# Designing a minibinder against a MaoC-like protein

Our target is a MaoC-like domain-containing protein from Nocardiaceae. Its site combines a hydrophobic helical patch, an extended stretch with exposed backbone, and a rim of charged and aromatic residues. Every structure and binding outcome we discuss is a computational prediction, not an experimental measurement.

Here is the target: MTVQLPEVRLPLTFQRLIMSAGASRDFAPAHIDPDAARAGGAPGAYADVMFVLAMFERCVGEWAGGRGTLQSLDGITLHGFVLAGEDVVVRGVVTQECDTSTTVDLVLVQAADRRAASATAVVRWEGA

And here is our starting minibinder, 64 residues long: SDDYFENVDSKGFKEYLEQHLKDMMKEMKKLGMSKEDIKEILQENMDTLNRLGLGDVKIDLKID

Predicted starting complex, target first:
């Protein structure tokens, strides 16, 4: 049986990008200034890696609720930029279930299902 | 087709994180932030990484 996690969808506006940079205190100009990002080779302003990790954690957390905790993120791969001006969508699929843990494959996509990041989460469940 | 990061795969992700934290530190120094503030921010980022099972990232940074 294939179990899909509830999708997490977030409009990644410039305002949200600035708030994320402020919260993580990653002041690199590429995250808030599209011209600086383009000078460095990106298509425009983009989210930092800590944002990506937080979005994966959020997706798992909204699914697990208080019943389990994210134990680890493994196999993390960055495929491309997470660009301002497009929705961020995080999807998860359960790939393995053991007695006390569940393994979830996660992907972060943007427009046209472009994969920007992926990872494997291990979720540990509280008591049986 | 190739992604813009040229696929920072799982083998390279630890090194990418280490470089990312170094780049953050460089930018914070450029902005004139205090040694105390930089240390606090790096610790907050390390706490997040530890929570995610990524705490084996080694950061040998000198704040001068």

The binder's N-terminal loop runs along target residues 76 to 81, and its two helices cover target V49, M50 and L53, reaching target R25 to A28 on one side and E57 on the other. We compare each mutant with the incumbent, the best design so far. Substitutions are always in the binder, and I'll say when a residue belongs to the target.

## The first helix and neighbouring loops

Our model estimates that N7Y, S10T and L54Y together diminish binding. In the incumbent, N7 grazes target H79, S10 makes a backbone hydrogen bond with target I76, and L54 rests on target L53 and I76. Tyrosine may fit poorly at 54, but the mutant has no reliable pose to check.

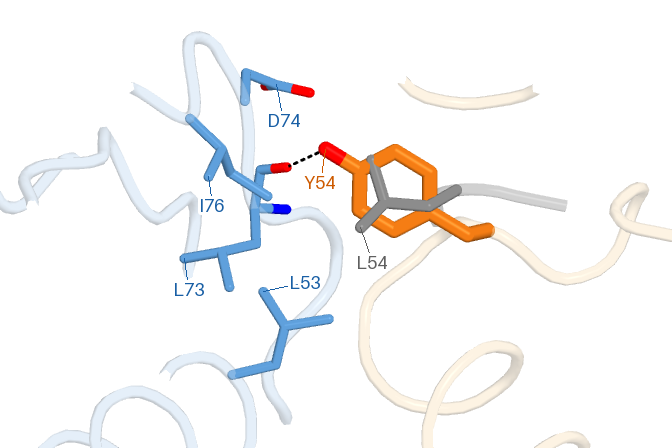
L54Y near target L53, L73 and I76, with the old side chain gray, the new one orange and target residues blue. These views use one predicted model apiece and draw its polar contacts as dashes; only those that persist from model to model count as bonds in the text.

Next come F13Y and E27Q, predicted to bind more loosely than the incumbent. Both lie in the first helix, F13 against target V49, I76 and L78, and E27 against target F27 and A28. Burying a hydroxyl at 13 could be costly, although the model cannot place this mutant confidently.

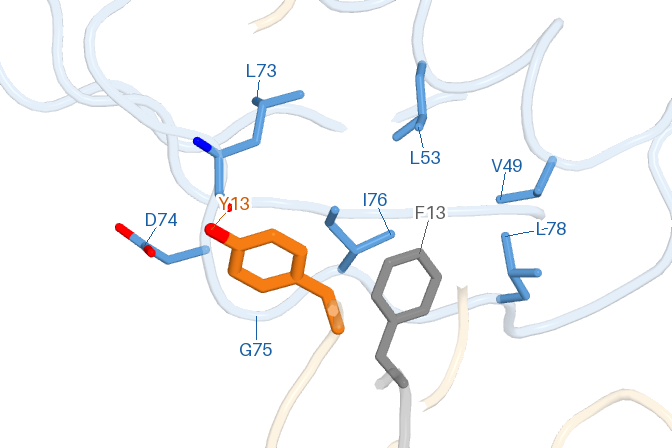
F13Y among target V49, I76 and L78.

The binder with D9E and E27W is predicted to underperform the incumbent. Loop residue D9 only brushes target I76 and T77, while tryptophan replaces the charged side chain beside target F27 with a large ring. No dependable pose emerges, so the cause stays open.

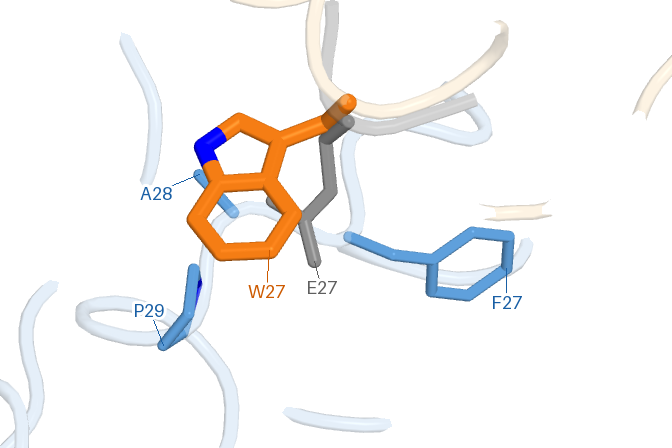
E27W beside target F27, A28 and P29.

Now we make N7E and N45K, and the computed outcome is an improvement. Both asparagines hardly reach the target. E7 hydrogen-bonds to target H79 and leans on T77, while K45, in the second helix, bonds to the backbone of target S24 and lies against M50. Longer polar side chains seem to bridge these gaps, even as binder E27, M28 and M33 lose target F27. Both substitutions carry forward.

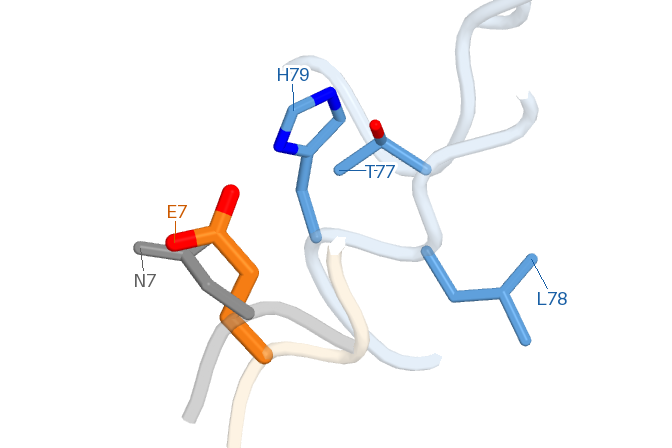
N7E beside target T77, L78 and H79.

For F13M, M24Q and K29L, predicted affinity is lower than the incumbent's. M13 keeps target I76 and L78 but loses V49, and V8 no longer packs against target L78. Q24 adds a hydrogen bond to target D26, and position 29 makes no lasting contact either way. We cannot single out one cause.

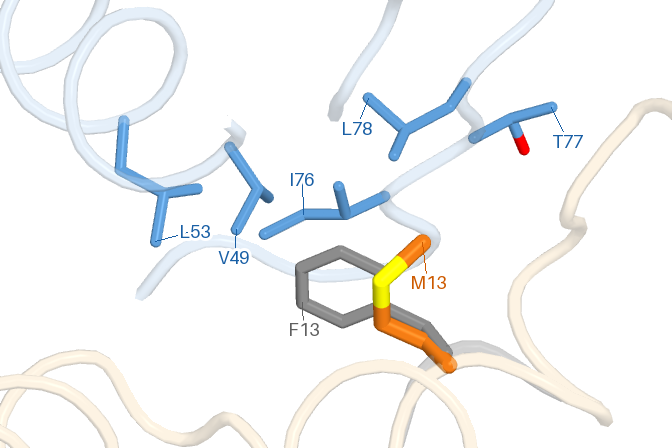
F13M among target V49, I76 and L78.

## The second helix and the hydrophobic patch

Given T48R and L52V, we expect binding to fall far short of the incumbent's. Position 48 trades target M50 for a salt bridge with target E57, which R51 loses. L52 touches target L53, E57, L70 and L73 and bonds to the L73 backbone, whereas valine keeps only the packing on L73. The salt bridge merely changes hands, so lost packing plausibly dominates.

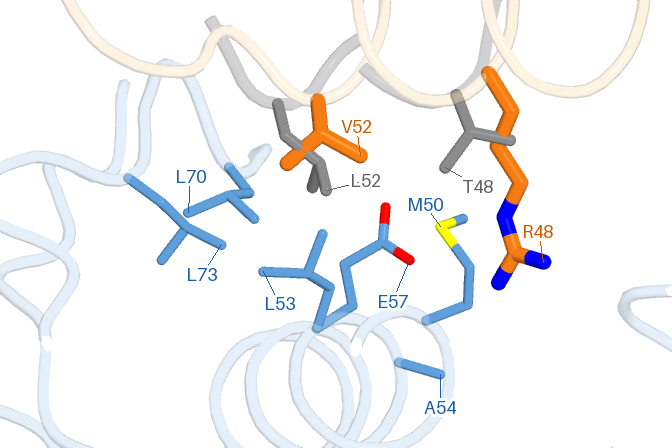
L52V and T48R near target M50, E57 and L73.

The model estimates that F5H with L54F sharply diminishes binding. F5 spreads across target L78, H79, G80 and F81, where the more polar histidine finds no steady hold. F54 keeps target I76 and adds L73, but neighbouring L52 loses its packing on target L70 and L73. Either substitution could be responsible.

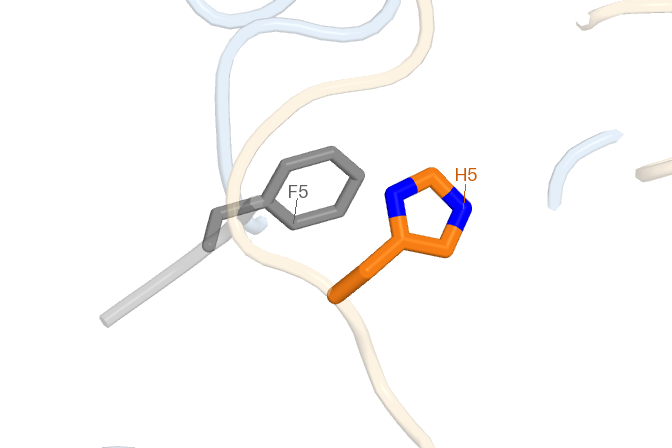
F5H, with the old binder laid onto the new pose and no target residue close enough to draw.

Take F5Y, F13Y and R51K, predicted to be much looser than the incumbent. Two rings that contact target L78 gain hydroxyls, and lysine replaces the arginine paired with target E57. These look conservative, but may disturb close fits. The mutant's placement is too uncertain to tell.

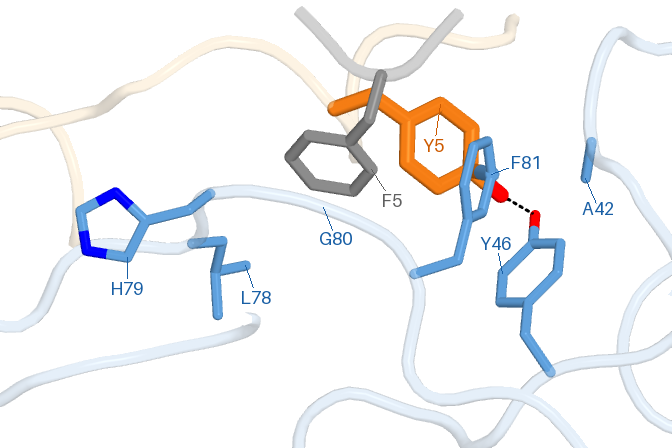
F5Y near target L78, H79, G80 and F81.

The binder with D3T, V8T, D9G and L54T trails the incumbent by a wide predicted margin. D3 and D9 make little contact, but V8 packs and pairs backbones with target L78, and L54 touches target I76. With no trustworthy pose, we can only suspect that threonines weaken this packing or that glycine loosens the loop.

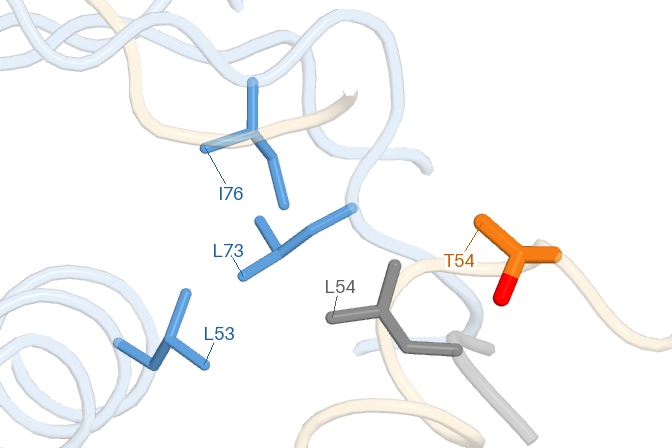
L54T laid onto the earlier design's pose, near target L53, L73 and I76.

We make F13M, M24Q and L54M, and modelled binding is essentially unchanged. M13 again loses target V49, Q24 stays against target D26, and M54 reaches target L73 as well as I76. The earlier mutant with F13M and M24Q fares worse, so either M54 compensates here or K29L does harm there. The incumbent stays.

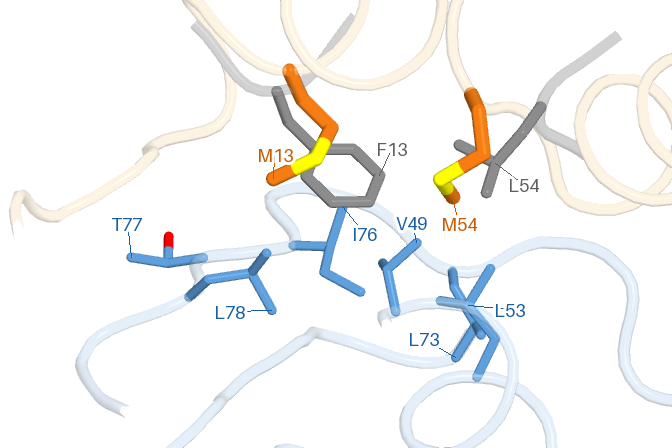
F13M and L54M near target V49, L73, I76 and L78.

## The polar rim

For E7D, H20L, L31K and R51G, predicted affinity is far lower. The original residues hydrogen-bond to target H79 and D26, cover target F27 and pair with target E57, respectively. All those interactions are put at risk, and the model settles on no convincing arrangement.

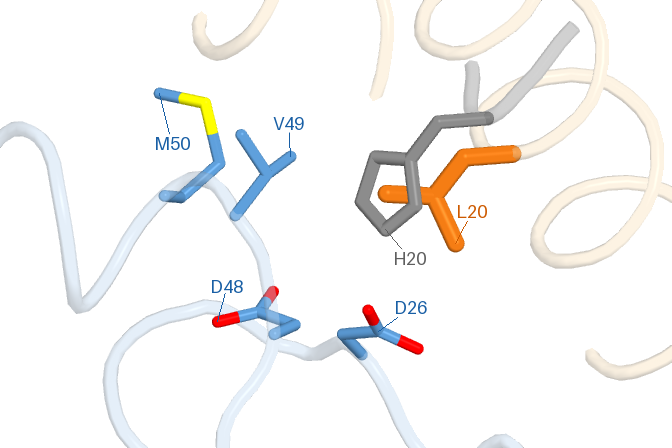
H20L laid onto the earlier design's pose, near target D26, D48, V49 and M50.

Given E7L and L17E, the mutant is expected to fall well below the incumbent. Leucine cannot make E7's hydrogen bond to target H79, and glutamate brings charge to where L17 skims the hydrophobic target V49. Both explanations are tentative, because the pose is unresolved.

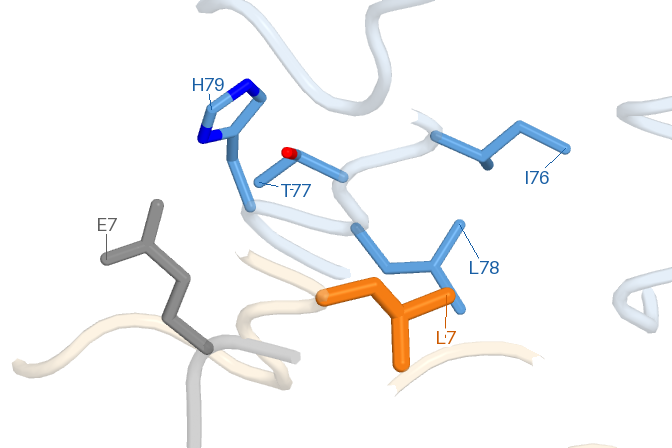
E7L laid onto the earlier design's pose, near target T77 and H79.

Our model estimates that M28F with R51Y greatly reduces binding. M28 only grazes target R25, whereas R51 forms a salt bridge with target E57 that neutral tyrosine cannot reproduce. That loss is a reasonable suspect, though we have no reliable structure of the mutant complex.

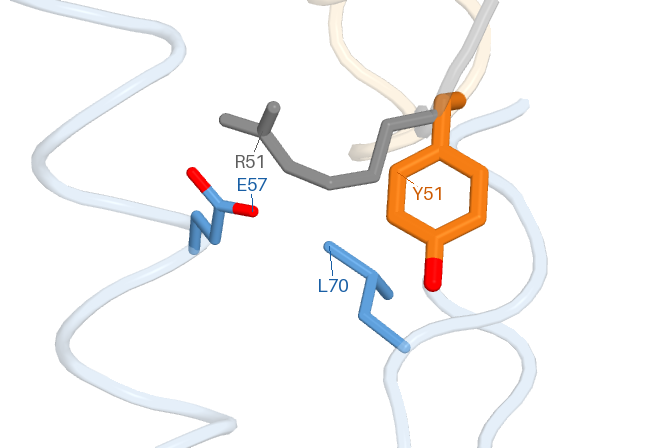
R51Y laid onto the earlier design's pose, beside target E57 and L70.

Consider S10A, M24Q, I41T and L42I, predicted to be tighter than the incumbent. A10, Q24 and T41 keep their packing on target G75, D26 and R25, respectively, and position 42 stays off the interface. Binder E44 gains a salt bridge with target R25. However, position 10 loses its backbone bond to target I76, and H20 loses target D26 and D48, so the contacts don't clearly explain the gain. All four substitutions carry forward.

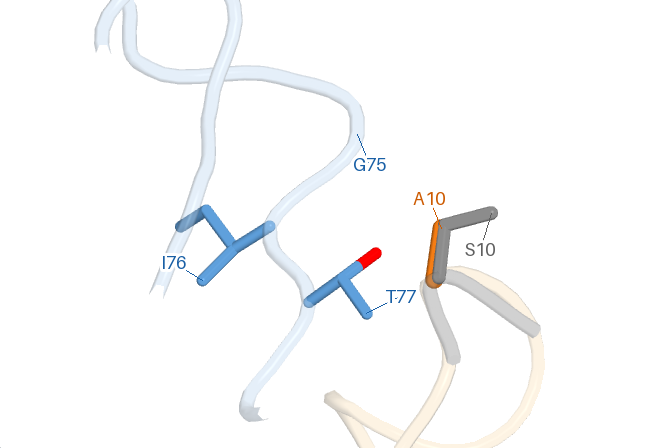
S10A beside target G75, I76 and T77.

## The N-terminal loop

The binder with F5G and V8A is predicted to underperform the incumbent severely. Glycine gives up all of F5's contacts with target L78 through F81. A8 keeps the backbone bond to target L78 but loses the packing, which suggests that backbone pairing needs help from side chains.

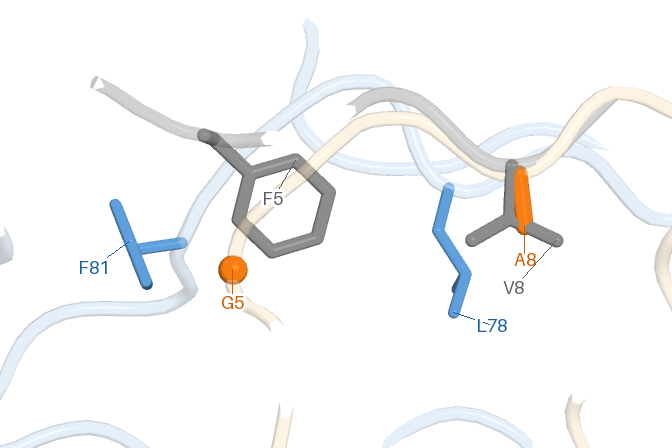
F5G and V8A near target L78 and F81, with the old binder laid onto the new pose.

We make F5Y and M28E, and the computed outcome is a steep decline. Y5 loses phenylalanine's seat on target L78 through F81, while position 28 still just brushes target R25. L31 loses target F27, and K45 its bond to target S24. New contacts, including Y4 on target F81 and a salt bridge from K45 to target D26, apparently cannot compensate.

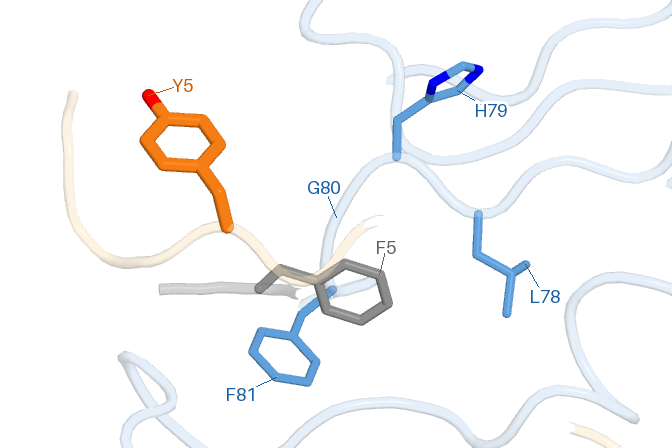
F5Y with target L78, H79, G80 and F81.

## The helical face

For D3Q, H20F and T48I, predicted affinity is higher than the incumbent's. Where H20 touches only target V49, F20 spans target D48, V49 and M50. I48 keeps threonine's contact with target M50 using a greasier side chain, and Q3 just reaches target G41 and A42. Better hydrophobic cover is a likely explanation, though no substitution is tested alone. All three carry forward.

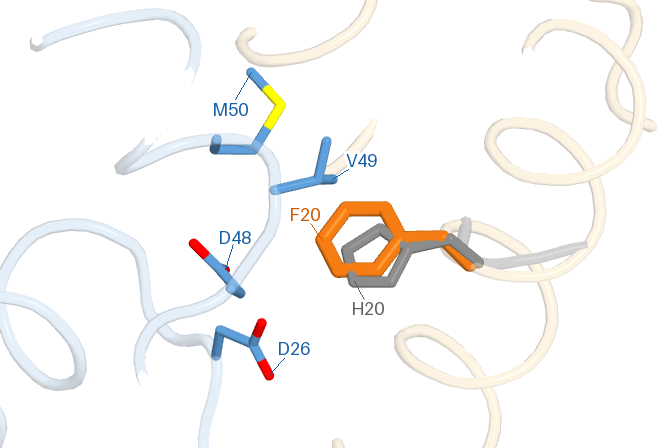
H20F near target D26, D48, V49 and M50.

Given L17M and M33F, we expect the mutant to surpass the incumbent in binding. M17 retains leucine's contact with target V49. In the loop between the helices, M33 barely reaches target R25, whereas F33 lies against target F27, a ring-to-ring contact that may explain the gain. Meanwhile F20 picks up target D26, and binder L49 loses target M50. We keep both substitutions.

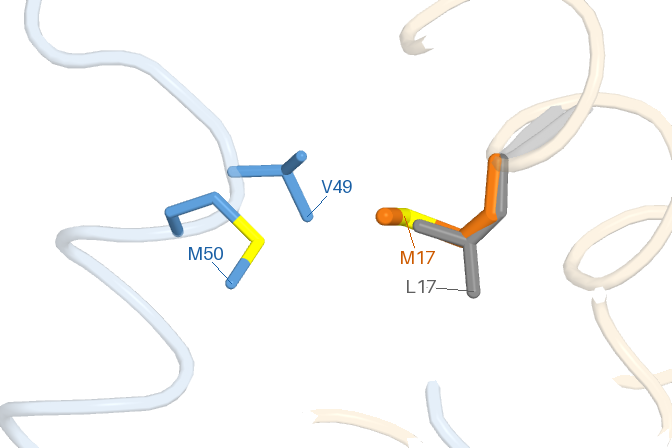
L17M beside target V49 and M50.

## The whole interface

That mutant is our best design overall: SDQYFEEVDAKGFKEYMEQFLKDQMKEMKKLGFSKEDIKETIQEKMDILNRLGLGDVKIDLKID

It carries D3Q, N7E, S10A, L17M, H20F, M24Q, M33F, I41T, L42I, N45K and T48I. Its interface is modelled confidently, and it is predicted to bind far better than the starting design.

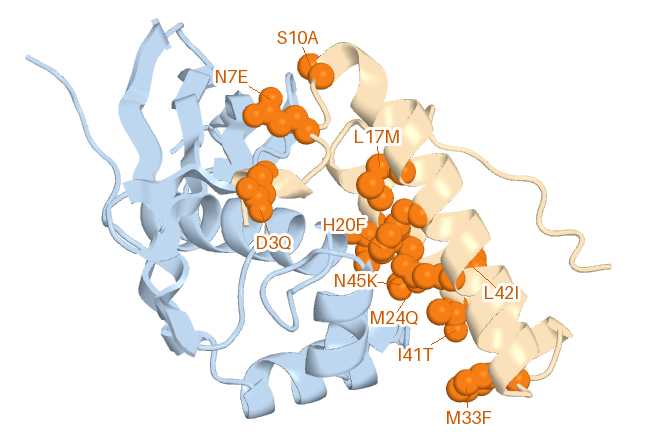
The final complex, with the target pale blue, the binder pale orange and side chains that differ from the start as orange spheres.

So what does this target want? Our substitutions come in groups, so preferences at single positions are inferences. Along target I76 to F81, the predictions favor phenylalanine at 5, valine at 8, and backbone pairing from 8 and 10, the latter present again in the final model. Over the central patch they favor hydrophobic side chains: F13, M17, F20, I48, L52 and L54, with methionines at 13 and 54 tolerated in one combination.

At the rim they favor E7 beside target H79, K45 reaching the target S24 backbone, R51 paired with target E57, and L31 and F33 against target F27. They disfavor combinations that replace F5 or R51, add a hydroxyl at 13, put charge at 17 or shorten L52.